# Mutating a nanobody against a DinB family protein

The target is a DinB family protein from an unclassified Chloroflexota bacterium.

Target sequence: MVARAGHRLRGAPTAGATMTKAGSTEADDLEQLLRGLQEAHESLVEALKGADQERFAEQDGGDSGKAIIERTSDDVNFYYGRLAARAISLPQPPCVQRADFSSLREAVAALQVAHRRFTNLLHDLTPKDLARQAADPELGSYTMRQILEMATSHYALRAQQLAEVQRGTAPAGS

Starting nanobody, numbered sequentially along the chain: QVQLVESGGGLVQAEGSLRLSCLVSGDTLKYNDVGWYRQAPGKQREFVARIFMTGATGYADSVRGRFTISKDNSKKTLYLQMGSLQPEDTAVYYCRLDPKRDYWGQGTQVTVSS

The predicted pose of the binder on its target:
């Protein structure tokens, strides 16, 4: 059995074992990266579900909530997913339509689909795969670890950006 | 609209150093990926370095270890610190915003003499 399915986004490490120096540290790193990725995605989805649908497409000197989530969905589909597949020598994901959402509900659903497509690539990921690299002529070279960290940070920053836009459309005295 | 203005180019001797700057309008640096590209005479434009809005960085193999990309969101400025410069680094250097928007600056000339 070459690849483990133990990297499915589940709770604590399955071994339940006392940490050892090298092997346990690598397994813990992968588990933490995947958990962090899932948590960051879920936080963005919850922030999006709380957004004002009537003002979702409104621009106020910057990107609208719609544009922010469209960009996020596209980056997951066409950037992180493709880099990740390349790093572990999987077939490139098929081209999908660029995001153009008509409603908040559609945006939430599309983001969840994009995330699921991305995490499906990671299903059999092993700790050793974290060091494998993808190279892109325009984007440079990144390890799988870096790709996961970048995707996690991307979700977090998009949630922050969305929150700022939502406050800007209904400014408070705070 | 988005504006990108490069500066800091010039003539420098081999093994020298130079720092390029790119002033970026608005909140564009905070929430976008940005990078440096270069085009030598008679050649295609090529990737040099990128900094993601997350702070992660990537480099072309030809400049790794010699160049450092950075940004300062409060000053709205992207930087490229170039060290150990060689004649083959001679090019017009461009800053570029997020490939999906495909905005480019006007470029700044860097000439490395031997």
């Amino acid at each position: 059995m070459v690849a483990r399915a133990g990297h499915r986004l589940r709770g604590a490490p399955t071994a339940g074992a006392t940490m050892t120096k090298a092997g346990s540290t690598e397994a813990d790193d992968l588990e933490q990266l995947l958990r962090g990725l899932q948590e960051a995605h879920e936080s963005l989805v919850e922030a999006l579900k709380g957004a004002d649908q009537e003002r979702f497409a409104e621009q106020d000197g910057g990107d609208s909530g719609k544009a922010i989530i469209e960009r996020t969905s596209d980056d997951v589909n066409f950037y992180y997913g493709r880099l990740a597949a390349r790093a572990i020598s999987l077939p490139q994901p098929p081209c999908v339509q660029r995001a153009d959402f008509s409603s908040l509900r559609e945006a939430v659903a599309a983001l969840q689909v994009a995330h699921r497509r991305f995490t499906n690539l990671l299903h059999d990921l092993t700790p050793k795969d974290l060091a494998r690299q993808a190279a892109d002529p325009e984007l440079g070279s990144y390890t799988m670890r870096q790709i996961l960290e970048m995707a996690t940070s991307h979700y977090a920053l998009r949630a922050q950006q969305l929150a700022e836009v939502q406050r800007g459309t209904a400014p408070a005295g705070s | 609209q988005v504006q990108l203005v490069e500066s800091g180019g010039g003539l420098v001797q081999a093994e020298g150093s130079l720092r390029l700057s790119c002033l970026v309008s608005g909140d564009t640096l905070k929430y976008n990926d940005v990078g440096w590209y270069r085009q030598a005479p008679g050649k295609q434009r090529e990737f040099v370095a990128r900094i993601f809005m997350t702070g992660a960085t990537g480099y072309a193999d030809s400049v790794r270890g010699r160049f450092t990309i950075s940004k300062d969101n409060s000053k709205k400025t992207l930087y490229l610190q170039m060290g150990s410069l060689q004649p083959e680094d001679t090019a017009v250097y461009y800053c570029r915003l997020d490939p999906k928007r495909d905005y480019w600056g006007q470029g700044t000339q860097v000439t490395v003499s031997s």

All structures and outcomes below come from computational prediction rather than measurement, so real binding may differ.

## M53F

In the nanobody's CDR2, M53 lay against the target's H154, L157 and R158. With phenylalanine there, the mutant ranked about the same, and the starting design remained the running best. The ring met the same three residues, suggesting that either hydrophobic side chain could cover this patch.

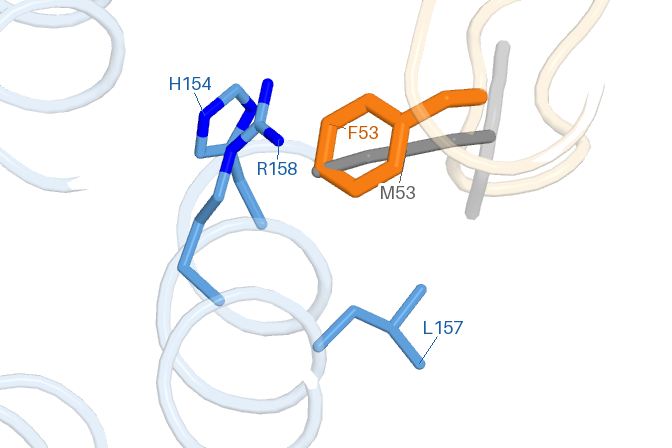
M53F beside the target's H154, L157 and R158, with the old side chain in gray, the new one in orange and target residues in blue. Here and below, any dashes link polar atoms that lie close in one sampled model; the description keeps to bonds found in a majority of the models.

## A56F

A56, also in CDR2, touched only the target's M150. Changing it to phenylalanine improved the modelled interface, and this mutant became the running best. F56 kept the M150 contact and reached E149 as well, so it may have helped by covering more of that helix.

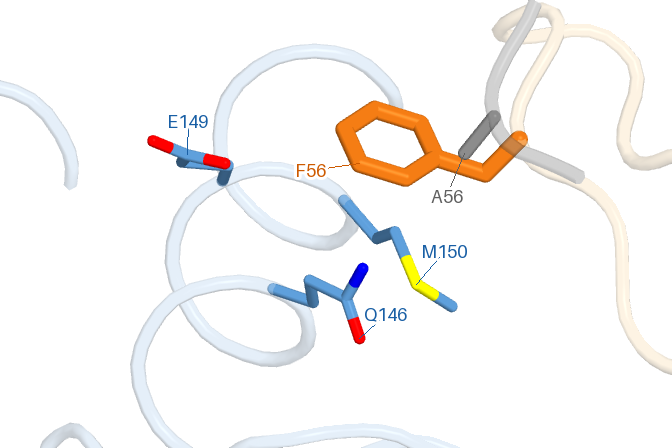
A56F with the target's Q146, E149 and M150.

## R101P

R101 in CDR3 rested against the target's R71, putting two positive charges close together. Proline left predicted affinity essentially unchanged and was not kept. P101 had no consistent partner on the target, so any relief from repulsion may have been offset by lost contact.

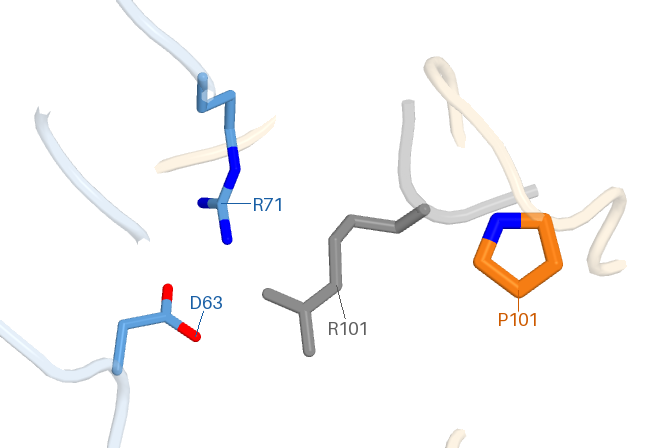
R101P with the target's D63 and R71.

## Y31L and P99F

Y31 in CDR1 lay against the target's Q161 and made hydrogen bonds to E164 and, through its backbone, R158. P99 in CDR3 only grazed the target's Y79. Together, leucine at 31 and phenylalanine at 99 were predicted to weaken binding, and both were dropped.

L31 held on to R158 and Q161 but lost E164, F99 met the target's A67, and the nanobody shifted position. Either mutation could have been responsible.

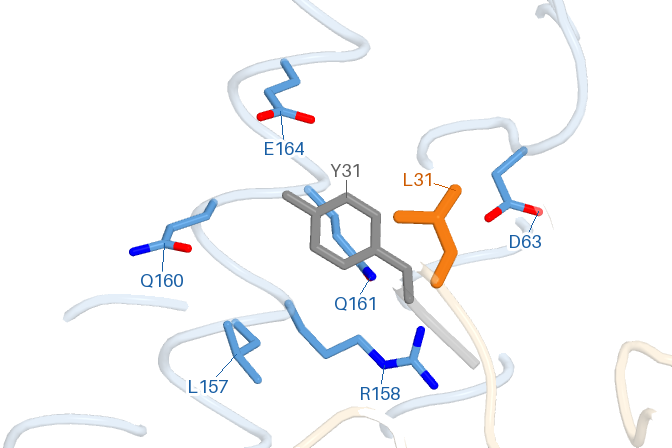
Y31L with the target's R158, Q161, E164 and nearby residues.

## T54R

T54 in CDR2 nestled against the target's S153, H154 and L157. The arginine mutant ranked far worse and was discarded. The complex could no longer be modelled with confidence, so no new contacts could be assigned. A long, charged side chain probably did not fit where the compact threonine had sat.

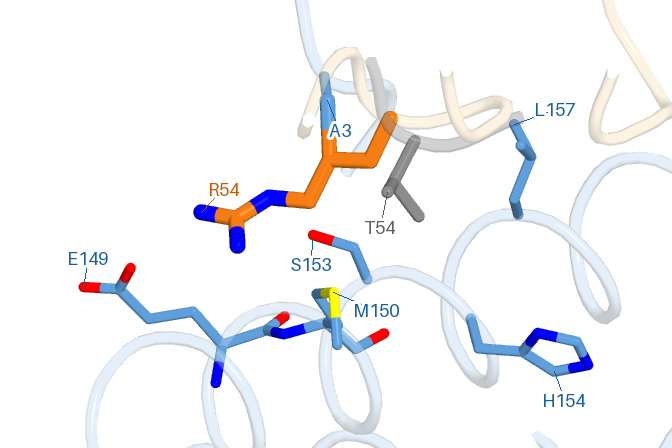
T54R with the target's S153, H154, L157 and nearby residues.

## Y31S and D98F

This mutant paired serine at 31, where tyrosine engaged the target's R158, Q161 and E164, with phenylalanine at 98 in CDR3. D98 had hydrogen-bonded to the target's Y79 while sitting near the like-charged D75. The modelled interface deteriorated, and the running best stood.

S31 kept the backbone bond to R158 and formed a hydrogen bond to Q161, but lost E164, while F98 merely brushed Y79. The nanobody's K30 also lost its salt bridge to E164, though K100 gained one to the target's E70. Lost polar contacts may explain the decline, but the two mutations' effects could not be separated.

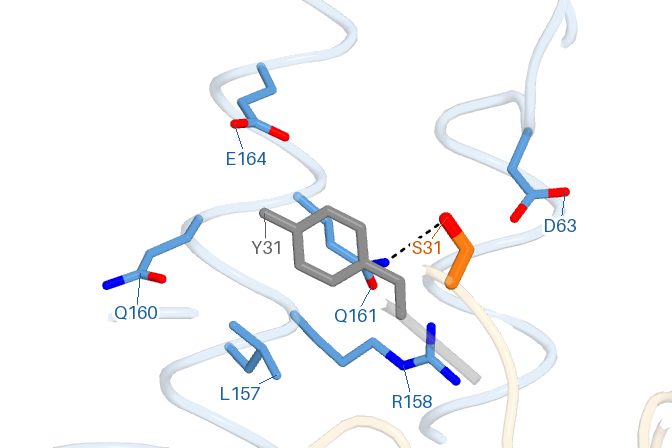
Y31S with the target's R158, Q161, E164 and nearby residues.

## F56G

F56 covered the target's E149 and M150. Removing its side chain had no clear predicted effect, and phenylalanine stayed. G56 made only slight contact with the target's Y142, but the nanobody repositioned and its R50 gained a salt bridge to the target's E138. That rearrangement may have compensated for the missing ring.

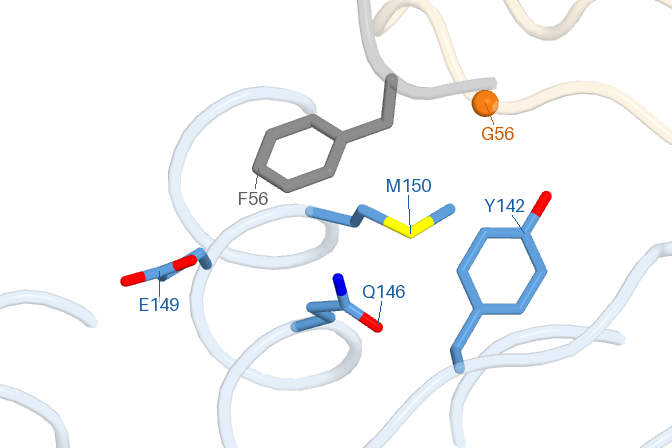
F56G with the target's Y142, Q146, E149 and M150.

## T57Q

T57 in CDR2 made only glancing contact with the target's Y142. The glutamine mutant ranked level with the running best and was set aside. Q57 was just as loosely engaged, suggesting that this side chain contributed little.

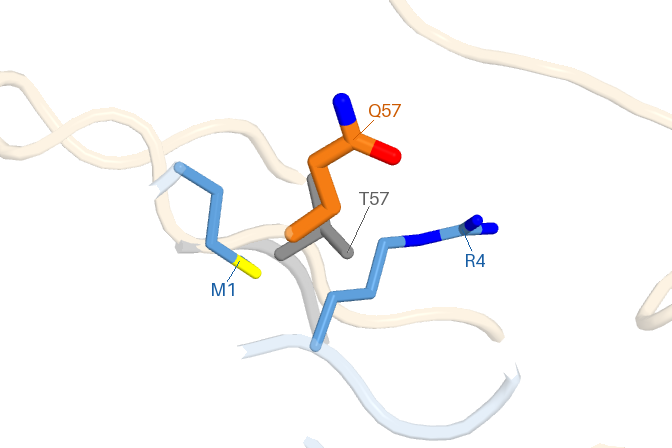
T57Q with the target's M1 and R4.

## N32F and F52I

N32 in CDR1 hydrogen-bonded to the target's R71, and F52 in CDR2 sat among the target's Y79, Y142 and M150. Predicted affinity decreased when they became phenylalanine and isoleucine, respectively, so neither change was kept.

F32 could not make the hydrogen bond and hardly reached R71. The smaller I52 retained Y79 and M150 but lost Y142. Either loss, or both, could account for the result.

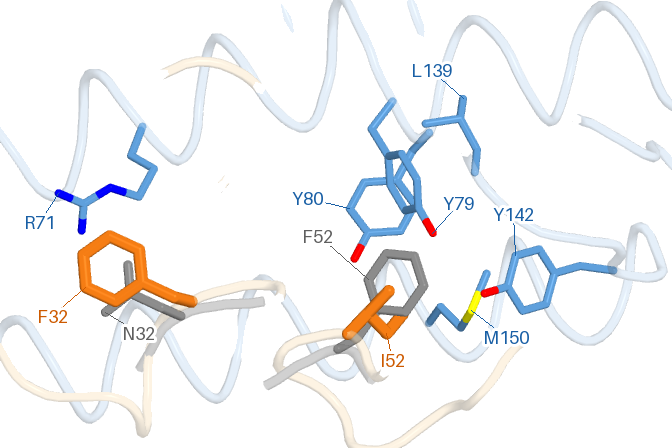
F52I and N32F with the target's R71, Y79, Y142, M150 and nearby residues.

## F56N

Here F56, the ring lying over the target's E149 and M150, became asparagine. The ranking scarcely moved, and F56 was retained. N56 touched only M150, as alanine had. Since glycine was also tolerated, the ring did not appear essential, and the contacts alone did not fully explain its advantage over alanine.

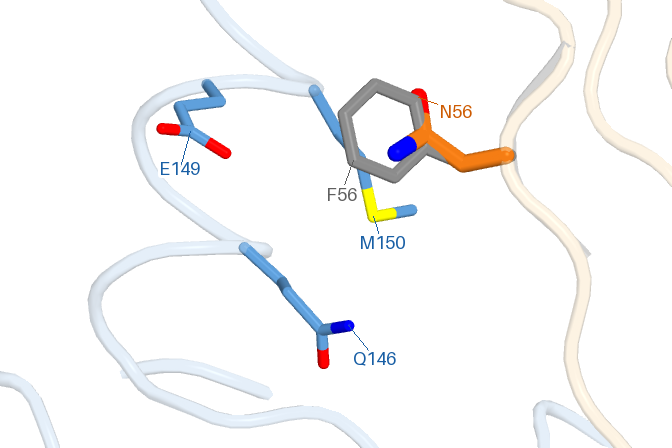
F56N with the target's Q146, E149 and M150.

## R101H

R101, still next to the target's positively charged R71, was changed to histidine. The predicted effect was neutral, leaving the running best in place. H101 only skimmed the target's D63 and R71. As with proline, removing the like-charge pairing brought no evident benefit.

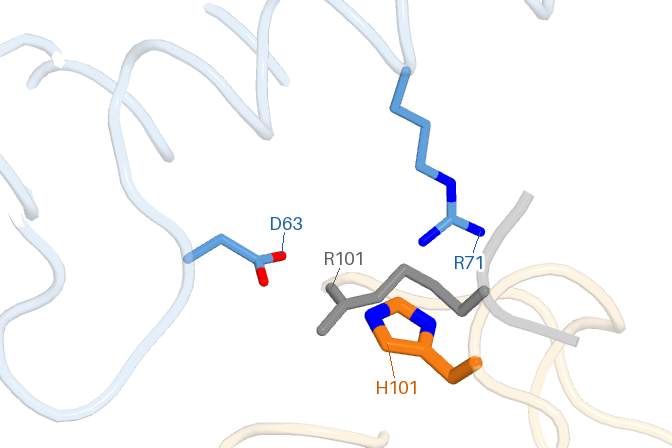
R101H with the target's D63 and R71.

## P99S

P99 had only a faint contact with the target's Y79. Serine was predicted to strengthen binding, and the mutant became the running best, carrying A56F and P99S.

S99 itself did little more than brush the target's R71. However, the neighbouring D98 gained a backbone hydrogen bond to R71, and two like-charge pairings disappeared: the nanobody's D98 with the target's D75, and R101 with R71. Removing proline's backbone constraint may have let CDR3 settle more favorably.

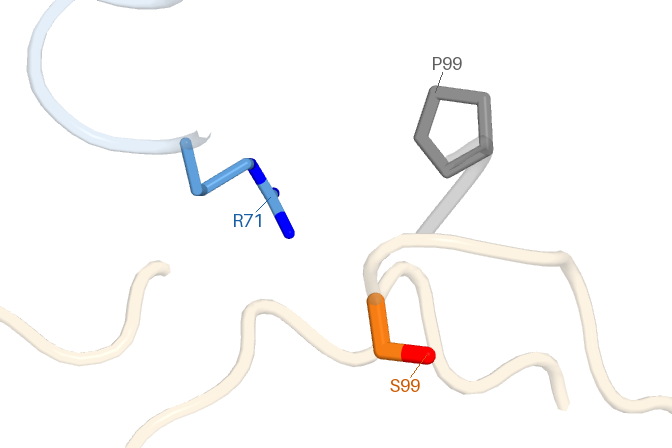
P99S near the target's R71, with the old binder laid onto the new pose.

## K100S

K100 in CDR3 now formed a salt bridge with the target's E70. Swapping it for serine made no appreciable difference to predicted affinity, and lysine stayed. S100 lost the bridge and only lightly touched the target's D63 and R71. The charge pair was perhaps too exposed to water to contribute much.

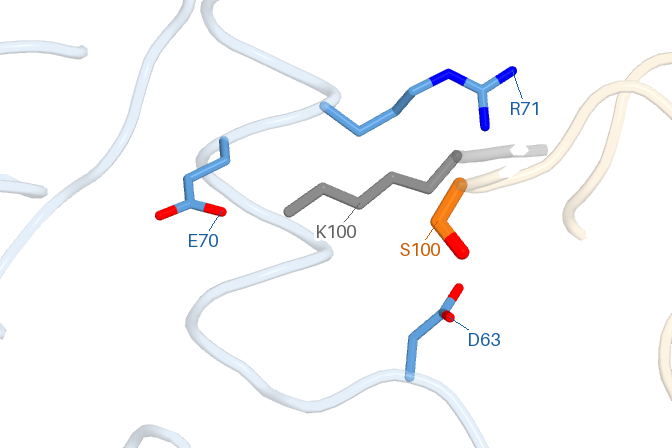
K100S with the target's D63, E70 and R71.

## F52W and M53F

In the running best, F52 contacted the target's L139, Y142 and M150, while M53 lay against H154, L157 and R158. With tryptophan at 52 and phenylalanine at 53, the mutant ranked far better and took over as the running best.

W52 kept all three contacts, added the target's Y79 and Y80, and hydrogen-bonded to Y142. F53 had the same partners as methionine, and the nanobody's framework residue F47 gained contacts with the target's P137 and L139. Tryptophan's larger ring, with its hydrogen-bonding NH, plausibly suited this tyrosine-rich site. Because M53F alone had been neutral earlier, W52 was the likelier source of the gain, though it was never tried separately.

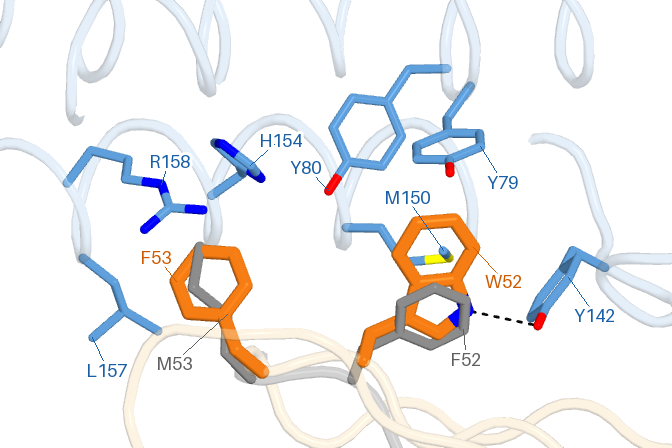
F52W and M53F with the target's Y79, Y80, Y142, M150, H154, L157 and R158.

## Y31H

Y31, in contact with the target's R158, Q161 and E164, was replaced by histidine. The modelled interface was about as good as before, and tyrosine was retained. H31 preserved the backbone bond to R158 and the contact with Q161, but not the hydrogen bond to E164. That bond thus seemed dispensable, and its loss alone was unlikely to explain the earlier double mutants at this position.

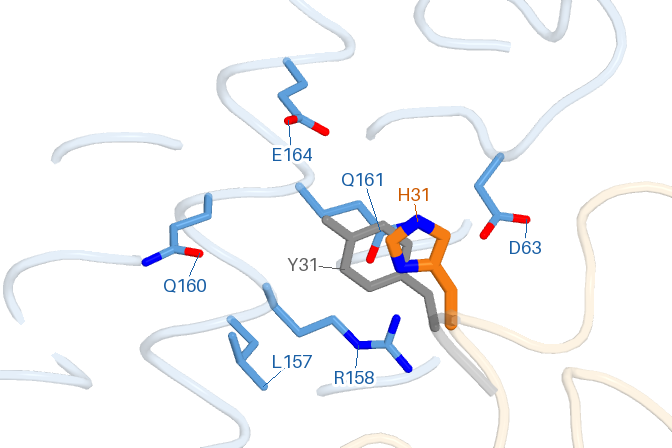
Y31H with the target's R158, Q161, E164 and nearby residues.

## What this target wants from a binder

The best design overall carried F52W, M53F, A56F and P99S. It ranked far better than the start, with a confidently predicted interface.

Final sequence: QVQLVESGGGLVQAEGSLRLSCLVSGDTLKYNDVGWYRQAPGKQREFVARIWFTGFTGYADSVRGRFTISKDNSKKTLYLQMGSLQPEDTAVYYCRLDSKRDYWGQGTQVTVSS

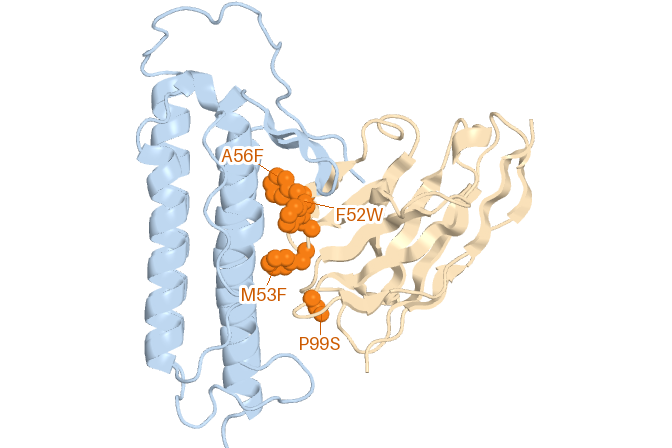
The final complex, with the target in pale blue, the binder in pale orange and the side chains that differ from the start as orange spheres.

The predictions favor an interface centred on CDR2. They point to a large aromatic at nanobody position 52, with tryptophan reaching the target's Y79, Y80, L139, Y142 and M150. Next to it, methionine or phenylalanine at 53 and a compact threonine at 54 cover the helix around the target's H154 and L157. Phenylalanine is preferred to alanine at 56, although glycine and asparagine ranked close to it.

Around this core, the predictions favor serine over proline at 99 and accept tyrosine or histidine at 31. The polar N32 and D98, which hydrogen-bond to the target's R71 and Y79, look worth keeping, while positions 57, 100 and 101 tolerated the changes tried.

The clearest thing to avoid is arginine at 54. The predictions also disfavor Y31L with P99F, Y31S with D98F, and N32F with F52I, though only as pairs.